The surface this binder covers is a stretch of beta strands and a neighbouring helix on gamma-butyrobetaine dioxygenase-like isoform X1 from Lytechinus pictus. The binder is a minibinder of 65 residues. All structures and binding outcomes here are computed, and none comes from an experiment.

Target sequence: MTETPMECRLASTHSDVMAVQGGDMLGFSNGYLQPHTDFSYYVSPPGVALFHCIKNTSTVGGESLLIDGFKAAMELKTDHHDDFIMLTKHEVEHVAIAANKKITQQGFYHHARHPLIKLDSLGQLKQITFNEIYHASLFRVPVDDVIPMFSAIKKFNKILLRDDNVFKHKLEEGDILTFNNHRMLHGRSAFTLDTGRVERHLQTCFVEWDCVLSKLRVLKKSV

Starting binder: MVRLDFFFFVKLKSKFIKIVLAMSGISYKEFKKMSIFEKADVVIDALAKALLKLENEEEEEEEEE

This is the structural model for those sequences.
Amino acid sequence: MTETPMECRLASTHSDVMAVQGGDMLGFSNGYLQPHTDFSYYVSPPGVALFHCIKNTSTVGGESLLIDGFKAAMELKTDHHDDFIMLTKHEVEHVAIAANKKITQQGFYHHARHPLIKLDSLGQLKQITFNEIYHASLFRVPVDDVIPMFSAIKKFNKILLRDDNVFKHKLEEGDILTFNNHRMLHGRSAFTLDTGRVERHLQTCFVEWDCVLSKLRVLKKSV
Amino acid sequence: MVRLDFFFFVKLKSKFIKIVLAMSGISYKEFKKMSIFEKADVVIDALAKALLKLENEEEEEEEEE
């Protein structure tokens, strides 16, 4: 399975995601897309996601799934403290590779390390980085922590996917979904393409938080 | 300072679209024809303006006490 990488820069990263009959790329198919953060394999995953629904004629399924990763992390901290500590302590390797020149002109090999739950210097939640498709090895985890680490990941995933934590919303033509990619996980429920007339087309773009904050600061100064 | 918490905007997205277009003076027909990068600029400008407005409203409520 391959995914076309989106290069992140100020207001310039672009992707069209279309589901077509017979598609076999996970994001371009009609199958379930489990909640995740985007670009976990970048050293600096983009901060703000913007999805514009160009078309959506599906009638069954195809809801966007949204999960507040900070709320889930705080539940883990409160109810499963040792698991929370484990997920803040150790980095997970995130890898995305496409070396086939027929699919891409030059291929790519993205690699980054992030804890699944990142804290700032004051111990407050800063960023969730979670995408099991791109999770690679735990090569820097001490042997004694390997099983606890996998157990913690499993526990966190169960909290994330619990029905009362998942907000479902079916995007309609004209809808714009924008969210904090450092906090929110997003996904998609499965939908049917059997008639061959179902279309679901999203345009996506990612913007750095610095861009948003810069615009806010400029507006404050012009007052 | 108001934290940017897009989960709230997801719950109000049709209102968010109204706010974006009204603040920018742009019809949806024109907006749909824009490149996604131009769309992002419109949306991000509107978000920054909304955040500033919320901060100003909080300051006014505090001063009325």

Each variant makes substitutions in the running best, initially the starting binder, and is compared with it.

What's the verdict on K11F?

Prediction: Favourable, with much better binding. K11, on the binder's strand, has no steady target contact, whereas F11 rests against target H169, L171, D175 and L177. The ring probably suits this partly hydrophobic patch better than a charged lysine does. K11F is carried forward.

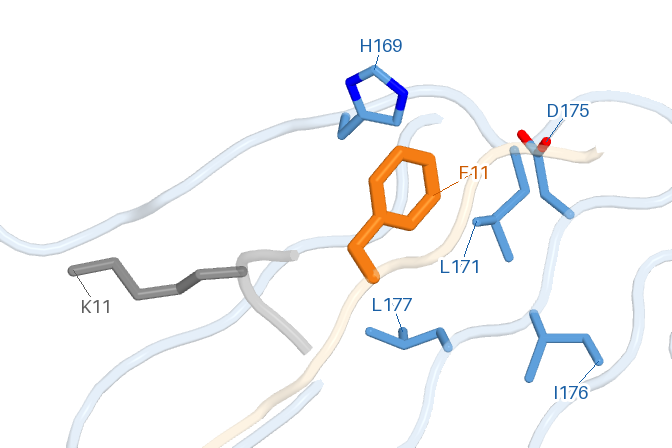
K11F near target H169, L171 and L177, with the old binder laid onto the new pose, the old side chain gray, the new one orange and target residues blue. Each close-up shows one of several predicted models, with close polar atoms joined by dashes; the text goes by what most predictions agree on, which may be fewer bonds.

How do R3Q and L4E rate as modifications?

Prediction: Neutral, most likely. In the binder's opening loop, Q3 reaches target L216, and E4 settles against target W209, which leucine only grazes. Contacts elsewhere are both gained and lost, perhaps cancelling out. Neither substitution is kept.

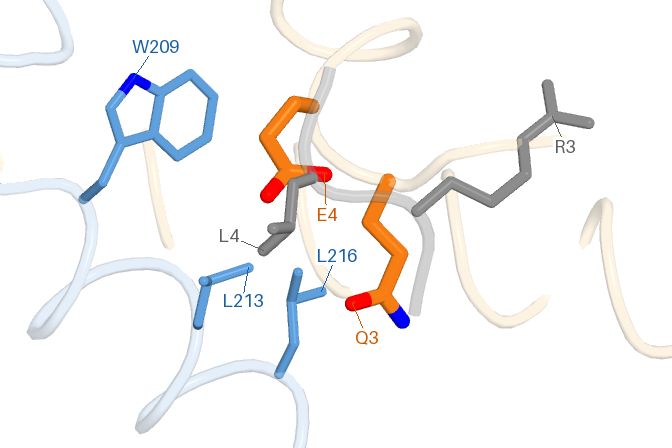
L4E and R3Q beside target W209, L213 and L216.

If we introduce R3Q, F7M, L12T and I36M, should the binder improve?

Prediction: Yes, a large improvement is expected. Where binder F7 only brushes the target, M7 lies against target D68, R183 and M184 and forms a backbone hydrogen bond with N180. Flexible methionine may fit here better than a rigid ring. Binder Q3 gains target N180 and W209, T12 loses a backbone bond to target I176, and M36 keeps isoleucine's partners.

The pose also shifts, bringing binder L4 onto target F70 and binder F6 onto target T178. No single substitution can take the credit, and all four enter the running best.

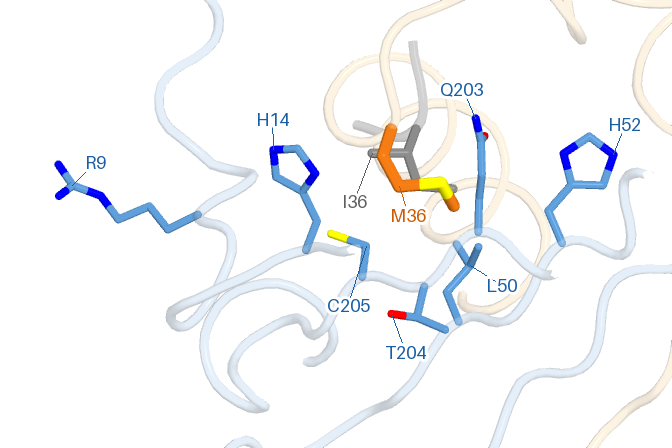
I36M with target Q203, T204 and C205.

What's the verdict on L4M, F6L, F9R and F37Q?

Prediction: Unfavourable, with much weaker binding. In the binder's opening loop, L6 loses the ring's packing against target T178, F179 and N180, and M4 loses target K126. Binder R9 drops a hydrogen bond to target T178, while Q37 gains target L10. Removing the rings at 6 and 9 is a plausible cause, though neither is isolated. The variant is dropped.

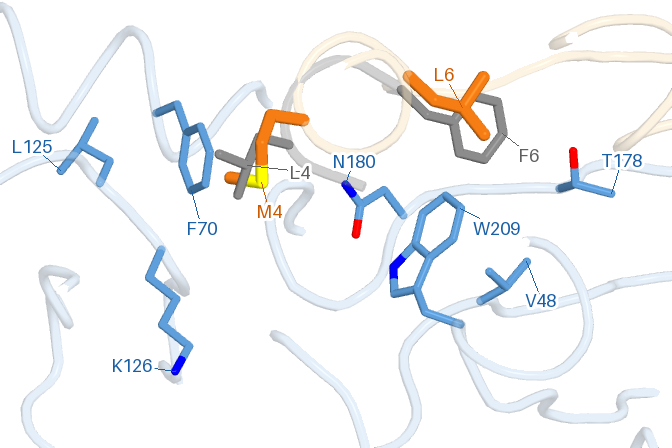
F6L and L4M among target F70, K126, T178 and W209.

How would you rate M7Q with L52M?

Prediction: Probably neutral. Binder Q7 loses target D68 but preserves methionine's other contacts, including the backbone bond. M52, on the binder's third helix, meets target L216, L219 and K220 just as leucine does. Similar size may explain the tolerance. The running best stands.

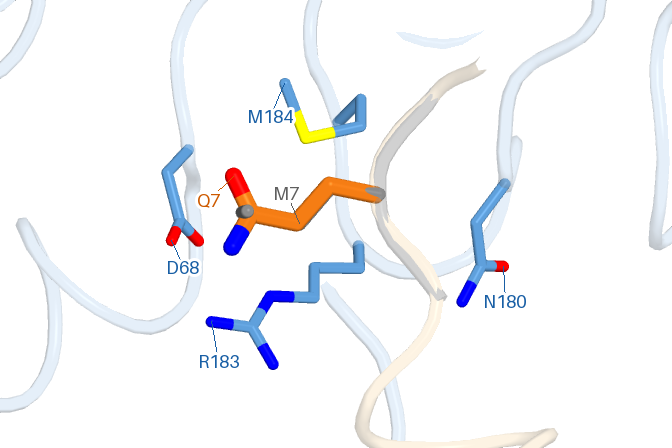
M7Q near target D68, N180, R183 and M184.

Should we expect improvement from Q3R, L4D, V10I and I44V?

Prediction: No, expect no meaningful change. Binder D4 gives up target F70 and K126 but retains its bond to target R183, which uses the backbone. Binder I10 adds target L177, while R3 and V44 keep their predecessors' partners. None is carried forward.

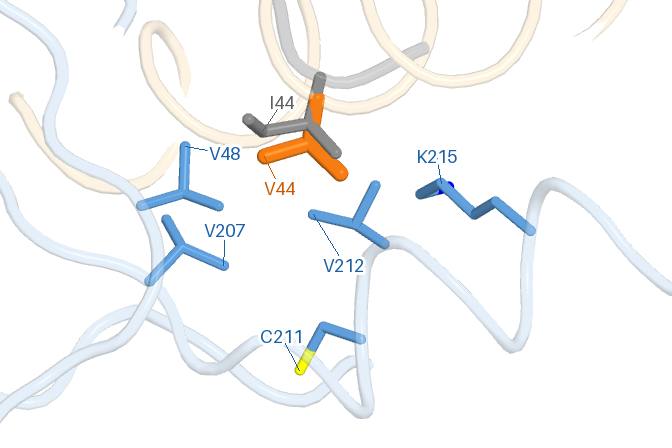
I44V facing target V207, V212 and K215.

What's the verdict on Q3S, F9S, Y28F and K49R?

Prediction: Unfavourable, as binding weakens sharply. Y28, on the binder's second helix, hydrogen-bonds to target H52 and touches G174; phenylalanine lacks the hydroxyl and holds neither. Binder S9 loses a bond to target T178, while S3 and R49 preserve the existing contacts. Positions 9 and 28 are thus the likelier causes. The variant is discarded.

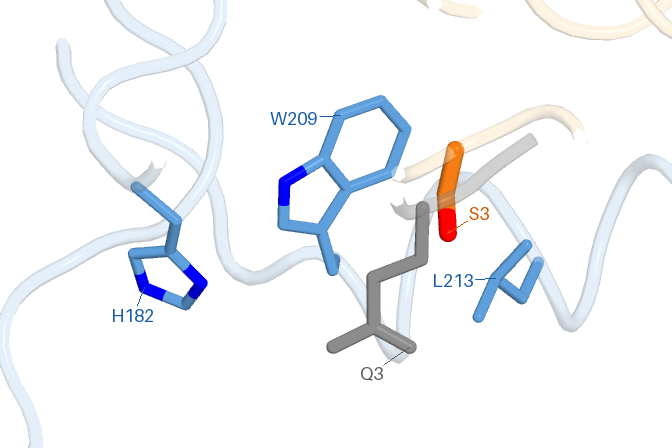
Q3S alongside target H182, W209 and L213.

How do K13L and L52W rate together?

Prediction: Harmful, most likely. On the binder's first helix, L13 stays against target G174 but loses the backbone bond to target D175. The bulkier binder W52 trades target L219 for V223. Either change could be responsible, and neither is kept.

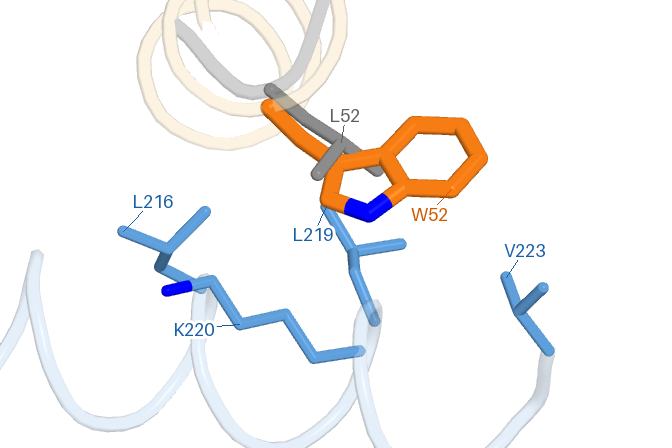
L52W with target L216, L219, K220 and V223.

If we introduce V10I alone, should the binder improve?

Prediction: No, binding should stay about the same. This binder strand position already touches target H169, and isoleucine's extra carbon extends it to target L177, apparently to little benefit. Valine stays.

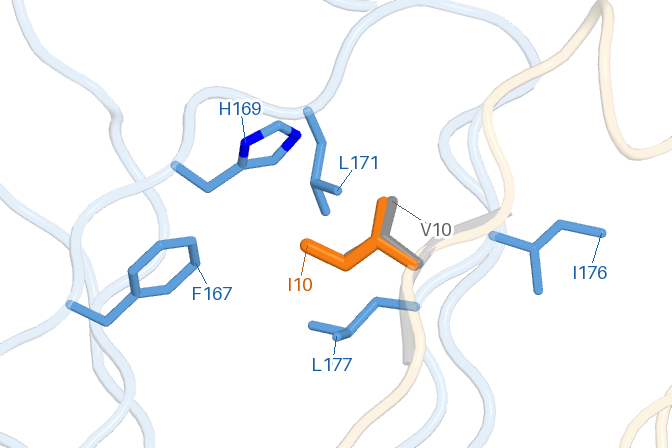
V10I near target F167, H169 and L177.

What's the verdict on F16N, F37M, D41H and V43T?

Prediction: Unfavourable, with far weaker binding. Binder F16 and V43, on the first and third helices, both press against target I176, and both replacements lose it. Binder M37 and H41 merely skim the target. Putting polar groups beside a hydrophobic strand residue is the likeliest problem, though it is not tested separately. The running best is unchanged.

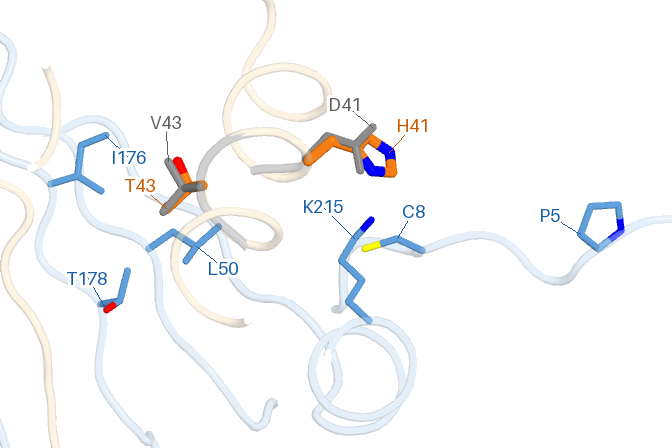
V43T and D41H among target L50, I176 and K215.

How would you rate L4D, F9Q, K13A and M36V?

Prediction: Very harmful, most likely. Binder Q9 leaves its backbone pairing with target T178 for target N180 and R183, and binder D4 has no lasting contact. Binder A13 loses the bond to target D175, and V36 loses target T204. The whole pose shifts, so blame is hard to assign. None is retained.

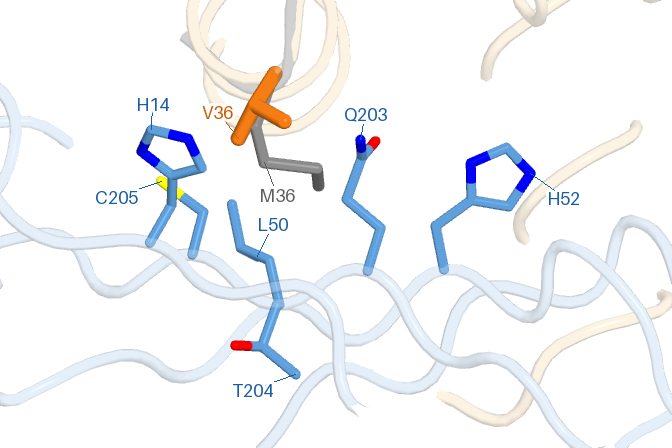
M36V beside target Q203, T204 and C205.

Would Q3R, Y28E, F37E and I44V improve the binder?

Prediction: No, expect a decline. Binder E28 loses tyrosine's hold on target H52 and G174, and nearby binder F31 and K32 let go of target H52 and E173. Binder E37 gains target L10, while R3 and V44 keep the same partners. The loosened second helix may account for the result. The variant is set aside.

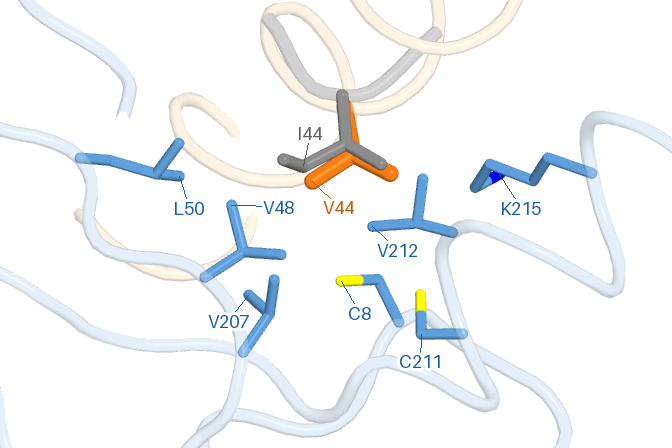
I44V with target V207, V212 and K215.

What's the verdict on just F37E and I44V?

Prediction: Favourable, as binding improves. On the binder's third helix, E37 meets target M6 and L10, where phenylalanine has no stable partner. Binder V44 keeps target V207, V212 and K215 and adds C8, L50 and C211, while binder D45 forms a salt bridge with target K215.

The smaller valine may let the helix sit closer, but it gains no such contacts in earlier variants, so credit belongs to the pair. Binder Y28 and K32 lose contacts here too, so those losses alone cannot explain the previous decline. Both substitutions join the running best.

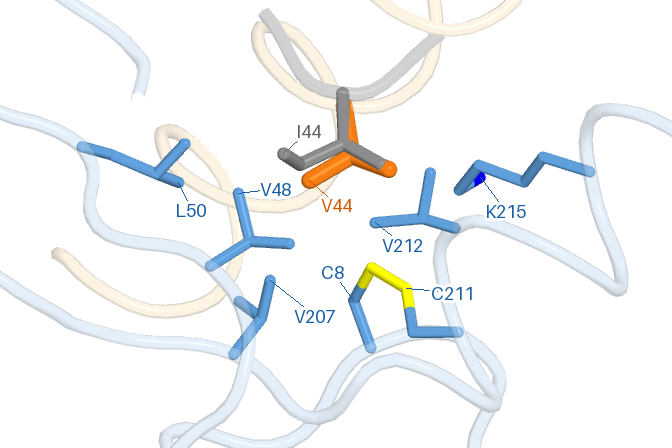
I44V amid target C8, L50, V207, C211 and V212.

How does L52F rate as a modification?

Prediction: Most likely neutral. The ring meets the same target L216, L219 and K220 as leucine, suggesting that extra bulk offers little on this helix surface. Leucine stays.

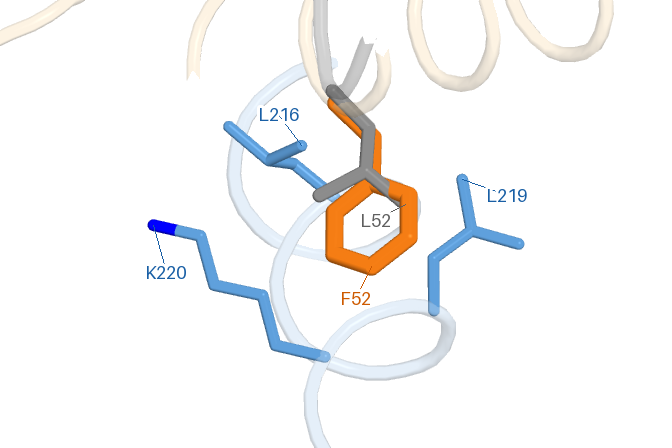
L52F facing target L216, L219 and K220.

If we introduce Q3Y and F6L, should we expect a gain?

Prediction: No, expect a steep decline. Binder Y3 adds target L213 but loses the backbone bond to target N180. Binder L6 again gives up packing against target T178, F179 and N180. Both variants containing F6L fare badly, which suggests the ring matters, although it is never changed alone. Neither substitution is kept.

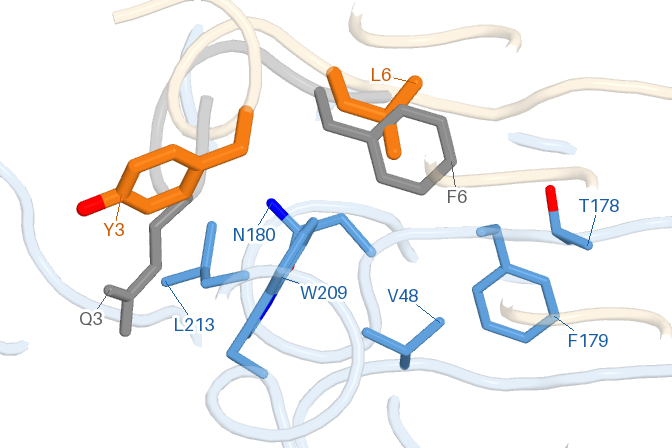
F6L and Q3Y near target T178, F179, N180 and W209.

What's the verdict on V10I with N56Q?

Prediction: Neutral, with binding essentially unchanged. Binder I10 once more adds target L177, and position 56, on the binder's third helix, has no consistent target contact with either amide. The running best stands.

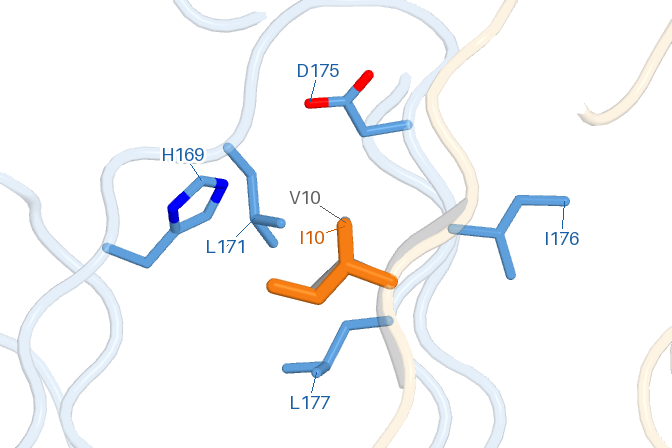
V10I beside target H169, L171 and L177.

How would you rate K13H?

Prediction: Strongly harmful, most likely. Binder H13 keeps both the contact with target G174 and the backbone bond to target D175, so the local contacts do not explain the drop. Lysine's positive charge may suit this acidic stretch better than a mostly neutral histidine. Lysine stays.

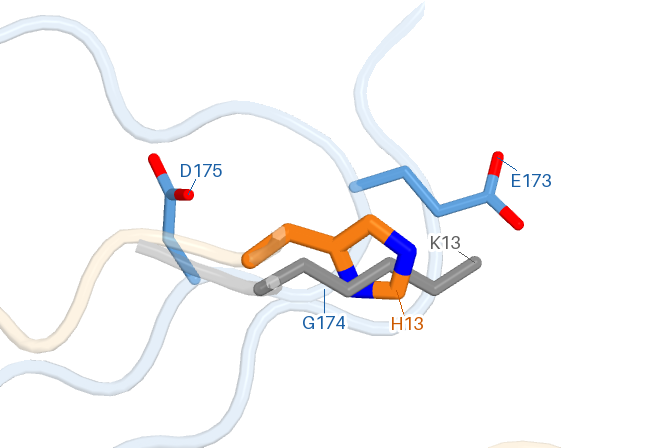
K13H with target E173, G174 and D175.

The overall best carries R3Q, F7M, K11F, L12T, I36M, F37E and I44V. It is predicted to bind far better than the start, with a confidently modelled interface.

Final binder: MVQLDFMFFVFTKSKFIKIVLAMSGISYKEFKKMSMEEKADVVVDALAKALLKLENEEEEEEEEE

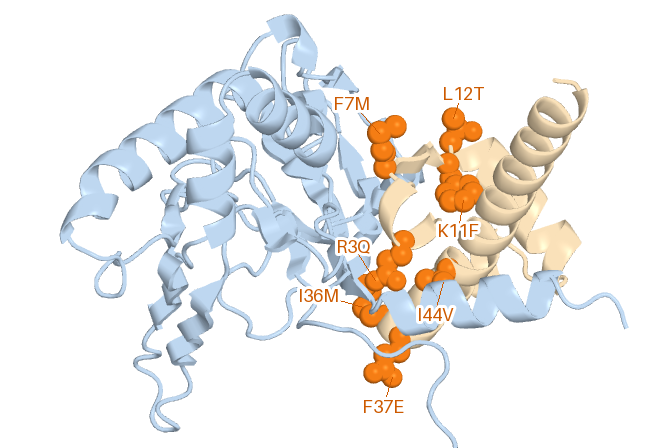
The final complex, with the target pale blue, the binder pale orange and side chains that differ from the start as orange spheres.

What does this target want from a binder?

The predictions favour a binder strand whose positions 9 and 11 pair with the backbone of target T178 and I176. Phenylalanine at 11 is the one gain traced to a single substitution. Around it, they favour phenylalanine at binder positions 6 and 9, lysine at 13, and hydrophobic F16 and V43 over target I176, though of these only position 13 is tested alone. Binder position 7 bonds to the backbone of target N180 with either methionine or glutamine.

Along the binder's third helix, the models favour E37 together with a compact V44, a hydrophobic leucine, methionine or phenylalanine at 52, and acidic residues facing target K215 and K220. Extra bulk at binder position 10 brings no predicted benefit. The changes to avoid, mostly judged from combined substitutions, are removing the binder's rings at 6 and 9, replacing its K13 or Y28, and putting polar side chains at 16 and 43.